Engineer: Which surface of the target, an Hpt domain-containing protein, does this 75-residue minibinder cover?

Target: MEELPNLDYFNQIADGDETIVNTLISILKSEFPQQIESYNQNILEANYIEAAEAVHKLKHKVGLLGLEKGHNVANDYEHCLREHNLQNKNEFEAILKNITNFIQKL

Starting binder: SFFFASLSPEDRARFRRALRPPASSSLADIAARLDGVEVEEEEDDTEEEKEEKERQKRRLRGAIREMRAILRLLQ

The predicted pose of the binder on its target:
Amino acid sequence: MEELPNLDYFNQIADGDETIVNTLISILKSEFPQQIESYNQNILEANYIEAAEAVHKLKHKVGLLGLEKGHNVANDYEHCLREHNLQNKNEFEAILKNITNFIQKL
Amino acid sequence: SFFFASLSPEDRARFRRALRPPASSSLADIAARLDGVEVEEEEDDTEEEKEEKERQKRRLRGAIREMRAILRLLQ
Repeated sequence: MEELPNLDYFNQIADGDETIVNTLISILKSEFPQQIESYNQNILEANYIEAAEAVHKLKHKVGLLGLEKGHNVANDYEHCLREHNLQNKNEFEAILKNITNFIQKL
Repeated sequence: SFFFASLSPEDRARFRRALRPPASSSLADIAARLDGVEVEEEEDDTEEEKEEKERQKRRLRGAIREMRAILRLLQ
């Protein structure tokens, strides 16, 4: 089954409470772009250890949005970056674009 | 299964209030407000009422711990 970003986990922990879900979404909308910018800057500057740290934070958000396979891609990419290896870069960045588009529609 | 779902209506309201910050609130401010959420005790509570309030406190503390963990992942 193709996985898509979703709010199932947020709705689960909030028991459908719209106020709690909206608070979590607001935090995500604030934090996610900052961490993407940190990732992009570090990749541009070839600071791969720092890029891996940004990926570490981003992978948690990937997981919170229900992307189980995406979390594994991010986890593998994080380890690759710590070894100065860019394997999985394009797949990871496609996940970030999907999440960015999803968040904008919320 | 979900700690928030197990809360009394009063505890859910307190929990919502702690989480309902304006956009300017930091994650640290939200976490601090969560730590301040408590079940109120009354002087004339019976032993059964005290036992129920202890159960409520445990559920509330669980919900706070779980939410703090989620907020940390969003940081």

Analyst: A mostly helical face, where the target's hydrophobic Ile13, Ile20, Leu24, Ile27 and Leu64 lie alongside a loop carrying the acidic Asp15 and Asp17. All structures and outcomes here are computed, not measured.

Engineer: In the model, does the binder mutation F4Y tighten or loosen the complex?

Analyst: It tightens the modelled complex greatly and becomes the baseline. The binder's loop ring still rests against target Ala14, Asp17 and Ile20, and now hydrogen-bonds to Asp17. The added hydroxyl probably helps by pairing with the acid while preserving the ring's fit.

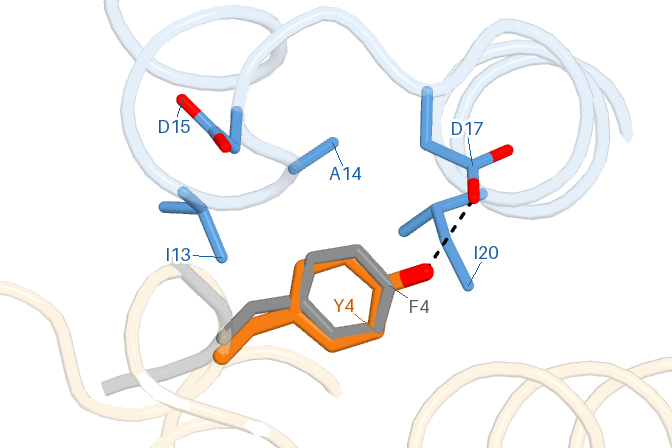
F4Y beside target Ala14, Asp17 and Ile20, with the old side chain gray, the new one orange and target residues blue. In every panel, a dashed line is a polar contact in that particular model; the text goes by what most predictions agree on, which may be fewer bonds.

Engineer: Which binds more tightly, F2Q/A5I/L73M or the baseline?

Analyst: The baseline, by a wide predicted margin. Binder Gln2 loses the ring's contacts with target Tyr9, Gln12 and Ile13. Binder Met73 keeps target Leu64 but drops His60, while position 5 still meets target Asp15. Either loss could matter.

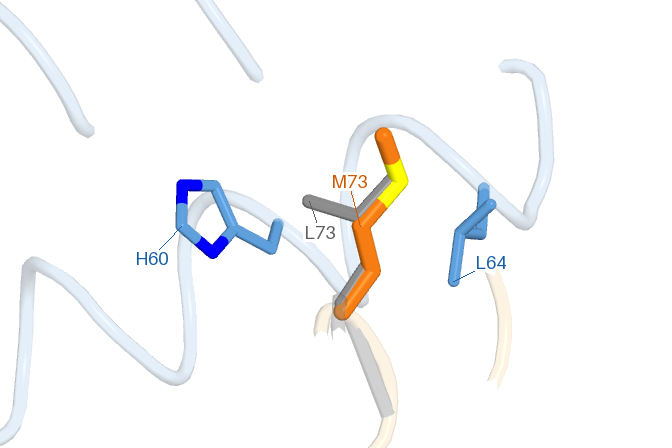
L73M beside target His60 and Leu64.

Engineer: What is your best estimate for L19I/L27R?

Analyst: It weakens binding, by this estimate. Binder Ile19 retains target Ile20 and Thr23, and Arg27, in the binder's second helix, adds a salt bridge to target Glu31. Perhaps a charge suits the target's neighbouring Ile27 poorly, or isoleucine's branching fits less well.

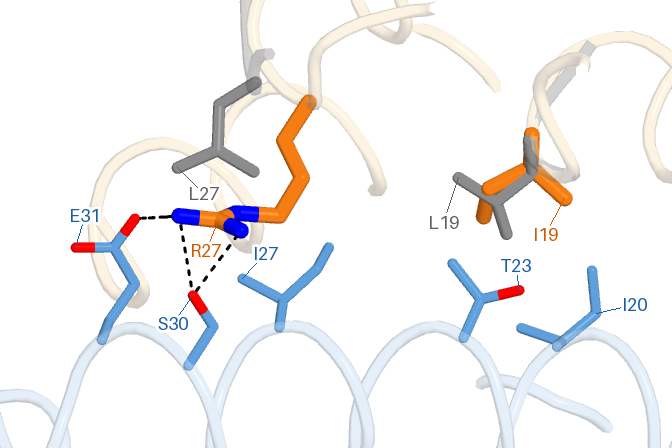
L19I/L27R beside target Ile20, Thr23, Ile27 and Glu31.

Engineer: Explain what R12K/R20L/I70L does to binding.

Analyst: It leaves predicted binding about unchanged, so the baseline stays. Binder Lys12 preserves the salt bridge to target Asp15, and binder Leu20 still touches target Thr19. Binder Leu70 adds target Leu24 and Leu64, but small losses elsewhere may offset that.

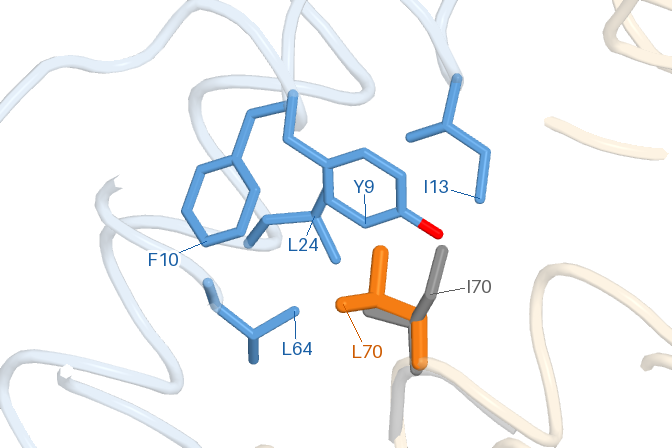
I70L among target Tyr9, Ile13, Leu24 and Leu64.

Engineer: Would ordering F2I/Y4F/R14I give me a better binder?

Analyst: No, a far worse one is predicted. Binder Ile2 lets go of the target, and position 4 loses its hydrogen bond to target Asp17. Position 14 has no stable contact either way, so I suspect the two loop mutations.

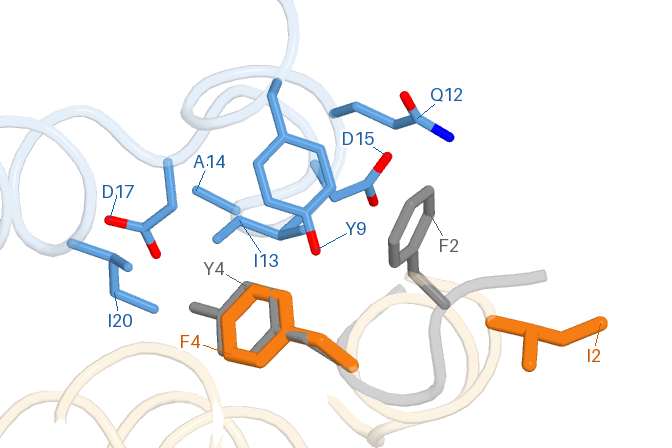
F2I/Y4F beside target Tyr9, Gln12, Ile13 and Asp17.

Engineer: Is binding diminished in the Y4K/A5N candidate?

Analyst: Yes, sharply, in the prediction. The binder cannot be placed reliably, so its new contacts are unknown. Losing the tyrosine's fit against target Ala14, Asp17 and Ile20 is a plausible cause, though position 5, beside target Asp15, also changes.

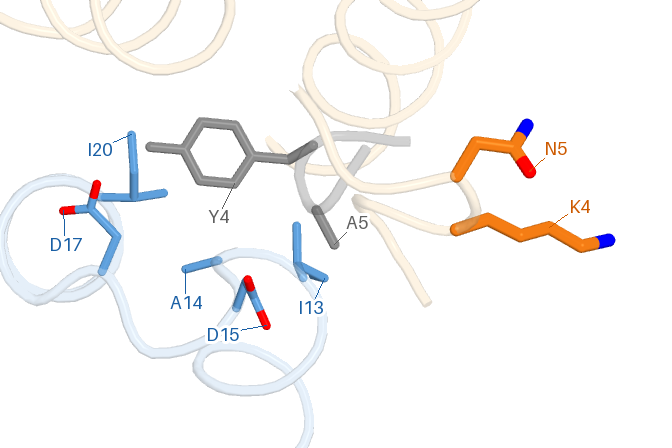
Y4K/A5N laid onto the baseline's pose, near target Ala14, Asp15, Asp17 and Ile20.

Engineer: Does R12H/R16T tighten or loosen the modelled complex?

Analyst: It loosens it greatly in the model. The binder's first helix gives up salt bridges to target Asp15 and Asp17, and binder Tyr4 loses its hydrogen bond. The shorter, largely uncharged replacements still touch the target but probably complement its acidic loop poorly.

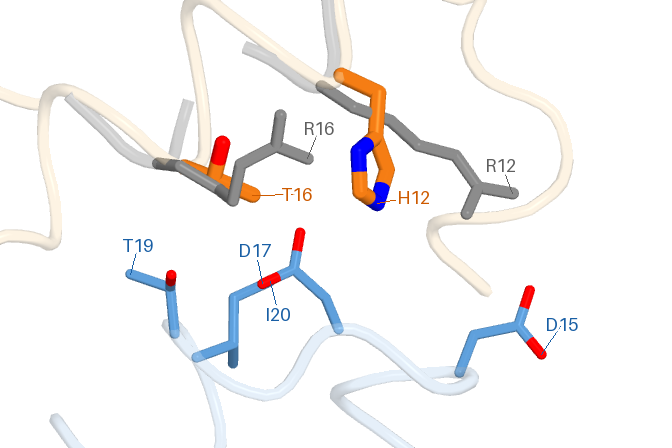
R12H/R16T beside target Asp15, Asp17, Thr19 and Ile20.

Engineer: Compare R12K/R14A/E66Q with the baseline: which binds more tightly?

Analyst: The candidate is predicted to, and becomes the baseline. Binder Lys12 keeps a positive charge paired with target Asp15, which binder Tyr4 now touches too. Positions 14 and 66 make no lasting contact before or after, so the contacts leave the gain largely unexplained.

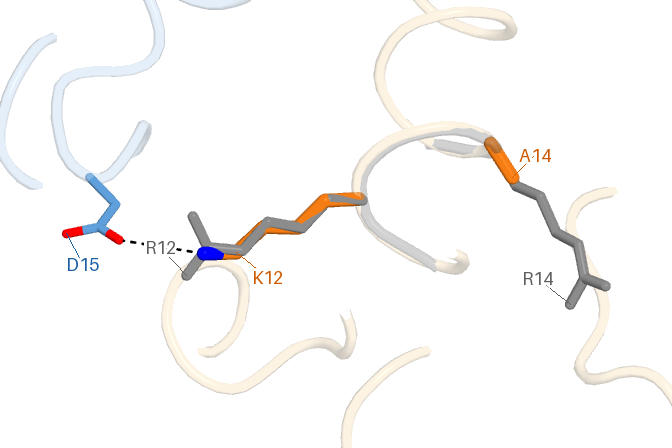
R12K/R14A with target Asp15.

Engineer: Would you estimate that D45E strengthens, weakens or preserves binding?

Analyst: Weakens it severely, by this estimate. Binder Asp45 sits in a loop without stable target contact, and the candidate has no dependable placement. Contacts do not explain why one extra methylene matters.

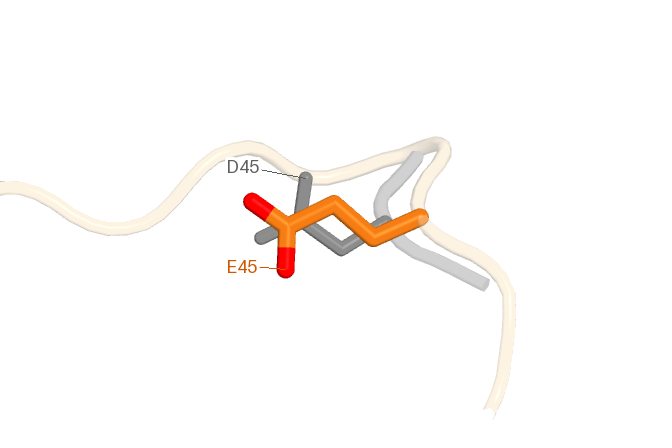
D45E laid onto the baseline's pose, with no target residue close enough to draw.

Engineer: What does R16Q/L71V do to binding?

Analyst: It greatly impairs predicted binding, and the pose is uncertain. Neutral glutamine cannot reproduce binder Arg16's salt bridge to target Asp17. Binder Leu71 only grazes target Leu24 and Ile27, but shrinking it may also contribute.

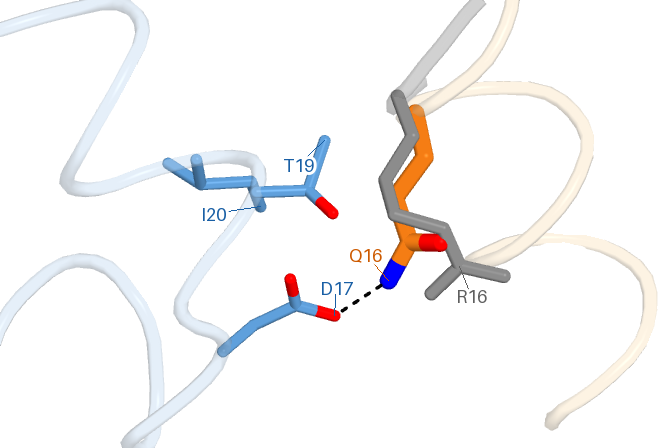
R16Q near target Asp17, Thr19 and Ile20.

Engineer: Would Y4L/I70Y be a better binder to order?

Analyst: No, it is predicted to be much worse, with no trustworthy pose. Leucine removes binder Tyr4's ring and hydroxyl, while tyrosine at position 70 might crowd target Tyr9 and Ile13. Their effects cannot be separated.

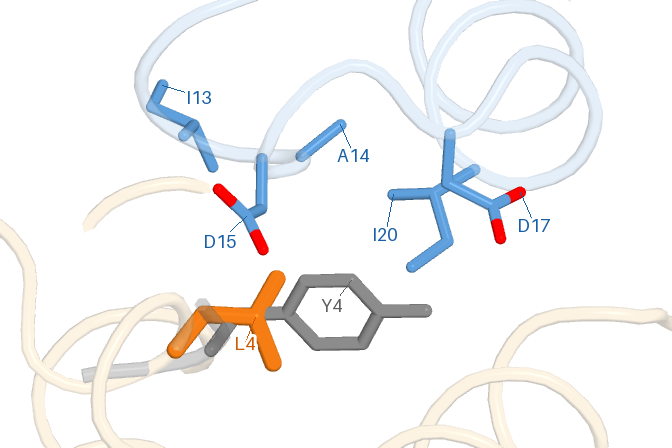
Y4L near target Ala14, Asp15, Asp17 and Ile20.

Engineer: Is binding diminished with L74M?

Analyst: Yes, predicted binding falls steeply. Met74, in the binder's third helix, keeps target Ile27, Leu28 and Leu64 and also reaches Phe10 and Leu24. Meanwhile, binder Gln75's backbone hydrogen bond moves from target Lys61 to Gln35. Flexible methionine may touch more yet fit less snugly than leucine.

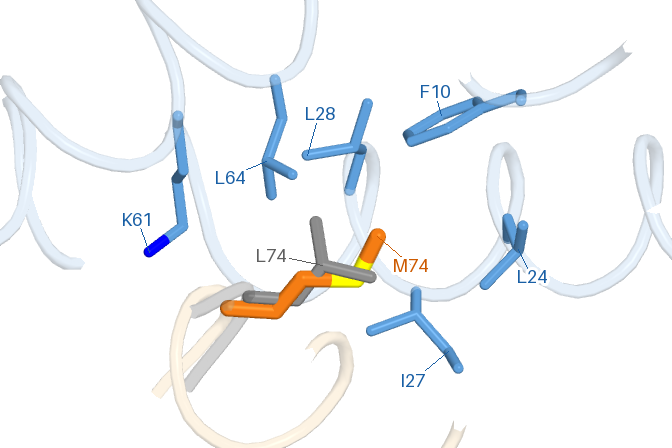
L74M among target Phe10, Leu24, Ile27, Leu28, Lys61 and Leu64.

Engineer: In the model, does F2L/Y4F/A69R tighten or loosen the complex?

Analyst: The modelled complex is far looser. Binder Leu2 retains only target Ile13, and binder Phe4 loses target Ala14, Asp15 and the hydrogen bond to Asp17. Position 69 stays unengaged, so the loop's reduced grip seems the likelier cause.

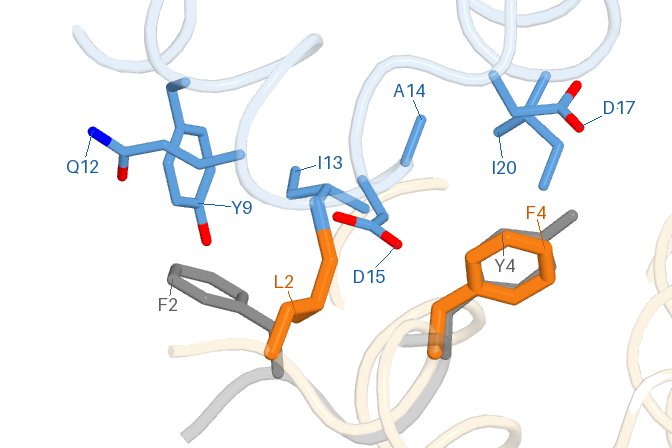
F2L/Y4F beside target Tyr9, Ile13, Asp17 and Ile20.

Engineer: Which binds more tightly, E40Q/R59A or the baseline?

Analyst: The candidate, as computed, and it becomes the baseline. Neither binder position, 40 in a loop or 59 in the third helix, holds the target before or after. Two charges disappear, but the contacts offer no explanation.

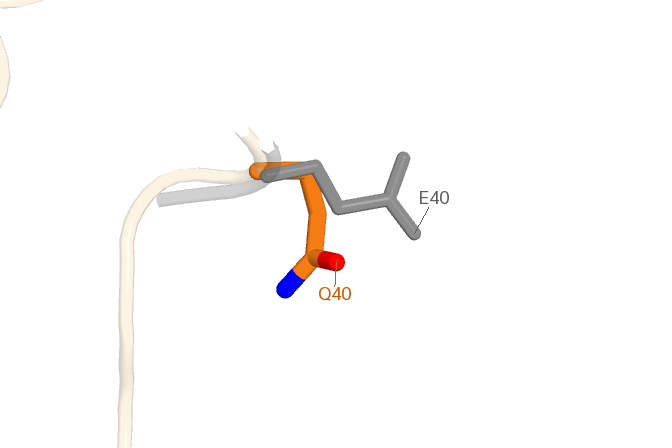
E40Q, with no target residue close enough to draw.

Engineer: What is your estimate for D11N/R20E/I70L?

Analyst: It strengthens predicted binding, and all three mutations carry forward. Binder Leu70 keeps target Tyr9 and Ile13 and adds the hydrophobic Phe10 and Leu24. Binder Glu20 still meets target Thr19, and position 11 remains unengaged. Leucine may fill the space better, but I70L also appears in the earlier neutral candidate, so it cannot take sole credit.

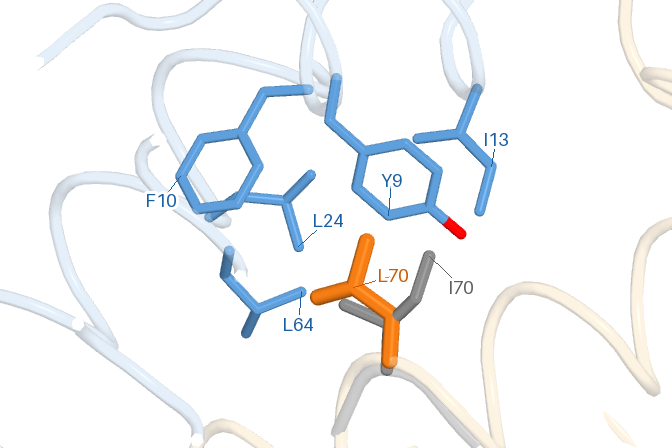
I70L among target Tyr9, Phe10, Ile13 and Leu24.

Engineer: Explain what F2V/M67W does.

Analyst: It severely impairs modelled binding. Binder Trp67 extends beyond target Leu24 to Ile13, Ala14 and Ile20, but binder Val2 disengages, and the binder's Phe15, Arg16 and Leu70 lose contacts. The missing phenylalanine, crowding by tryptophan, or both could be responsible.

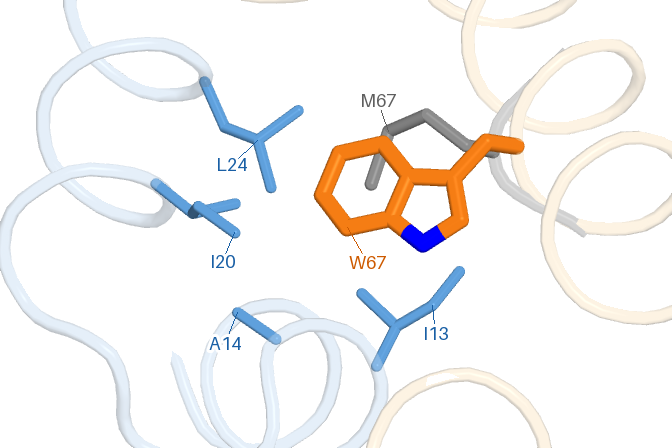
M67W beside target Ile13, Ala14, Ile20 and Leu24.

Engineer: Would ordering L70P/L71F improve on what I have?

Analyst: No, expect a far worse binder. Binder Pro70 trades hydrophobic contacts for a backbone hydrogen bond to target Lys61, and binder Phe71 leans on target Ile27. Binder Leu74 loses target Leu28, Lys61 and Leu64, suggesting that proline distorts the third helix.

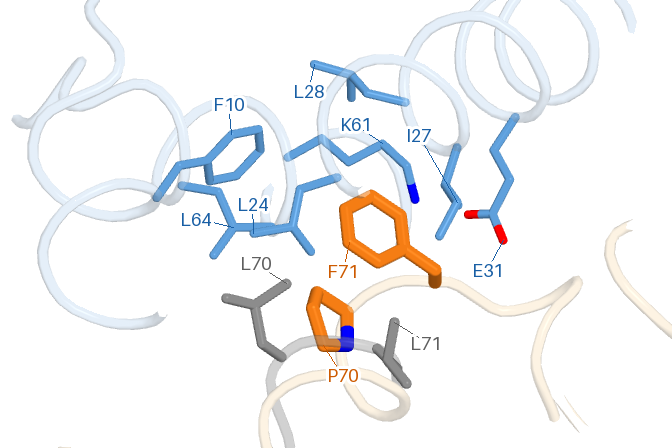
L70P/L71F near target Leu24, Ile27, Leu28, Lys61 and Leu64.

Engineer: Which design is best overall?

Analyst: The one carrying F4Y/D11N/R12K/R14A/R20E/E40Q/R59A/E66Q/I70L. It is predicted to bind far better than the start, with a confidently modelled interface.

Its sequence: SFFYASLSPENKAAFRRALEPPASSSLADIAARLDGVEVQEEEDDTEEEKEEKERQKRALRGAIRQMRALLRLLQ

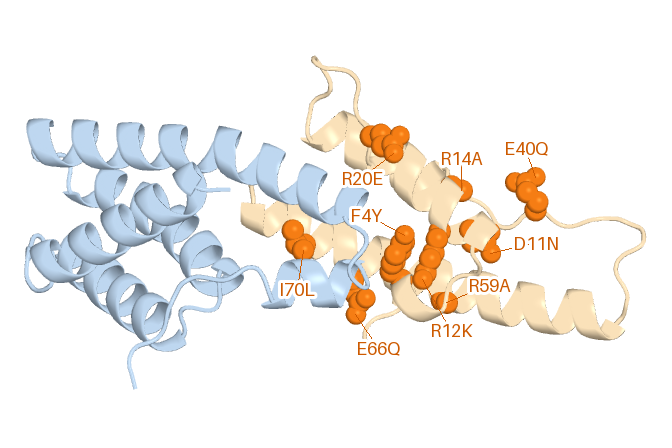
The final complex, with the target pale blue, the binder pale orange and side chains that differ from the start as orange spheres.

Engineer: What does this target want from a binder?

Analyst: The predictions favor two aromatics in the binder's opening loop: Phe2 against target Tyr9, Gln12 and Ile13, and Tyr4 hydrogen-bonded to target Asp17. They favor positive side chains at binder positions 12 and 16, facing target Asp15 and Asp17, and leucines at 70, 73 and 74 over the hydrophobic face. The evidence is cleanest for binder Tyr4 and Leu74, which single mutations isolate.

They disfavor candidates that strip those rings or charges, or put proline at 70, methionine at 74 or, for unexplained reasons, glutamate at 45. An added contact or salt bridge alone does not ensure tighter predicted binding.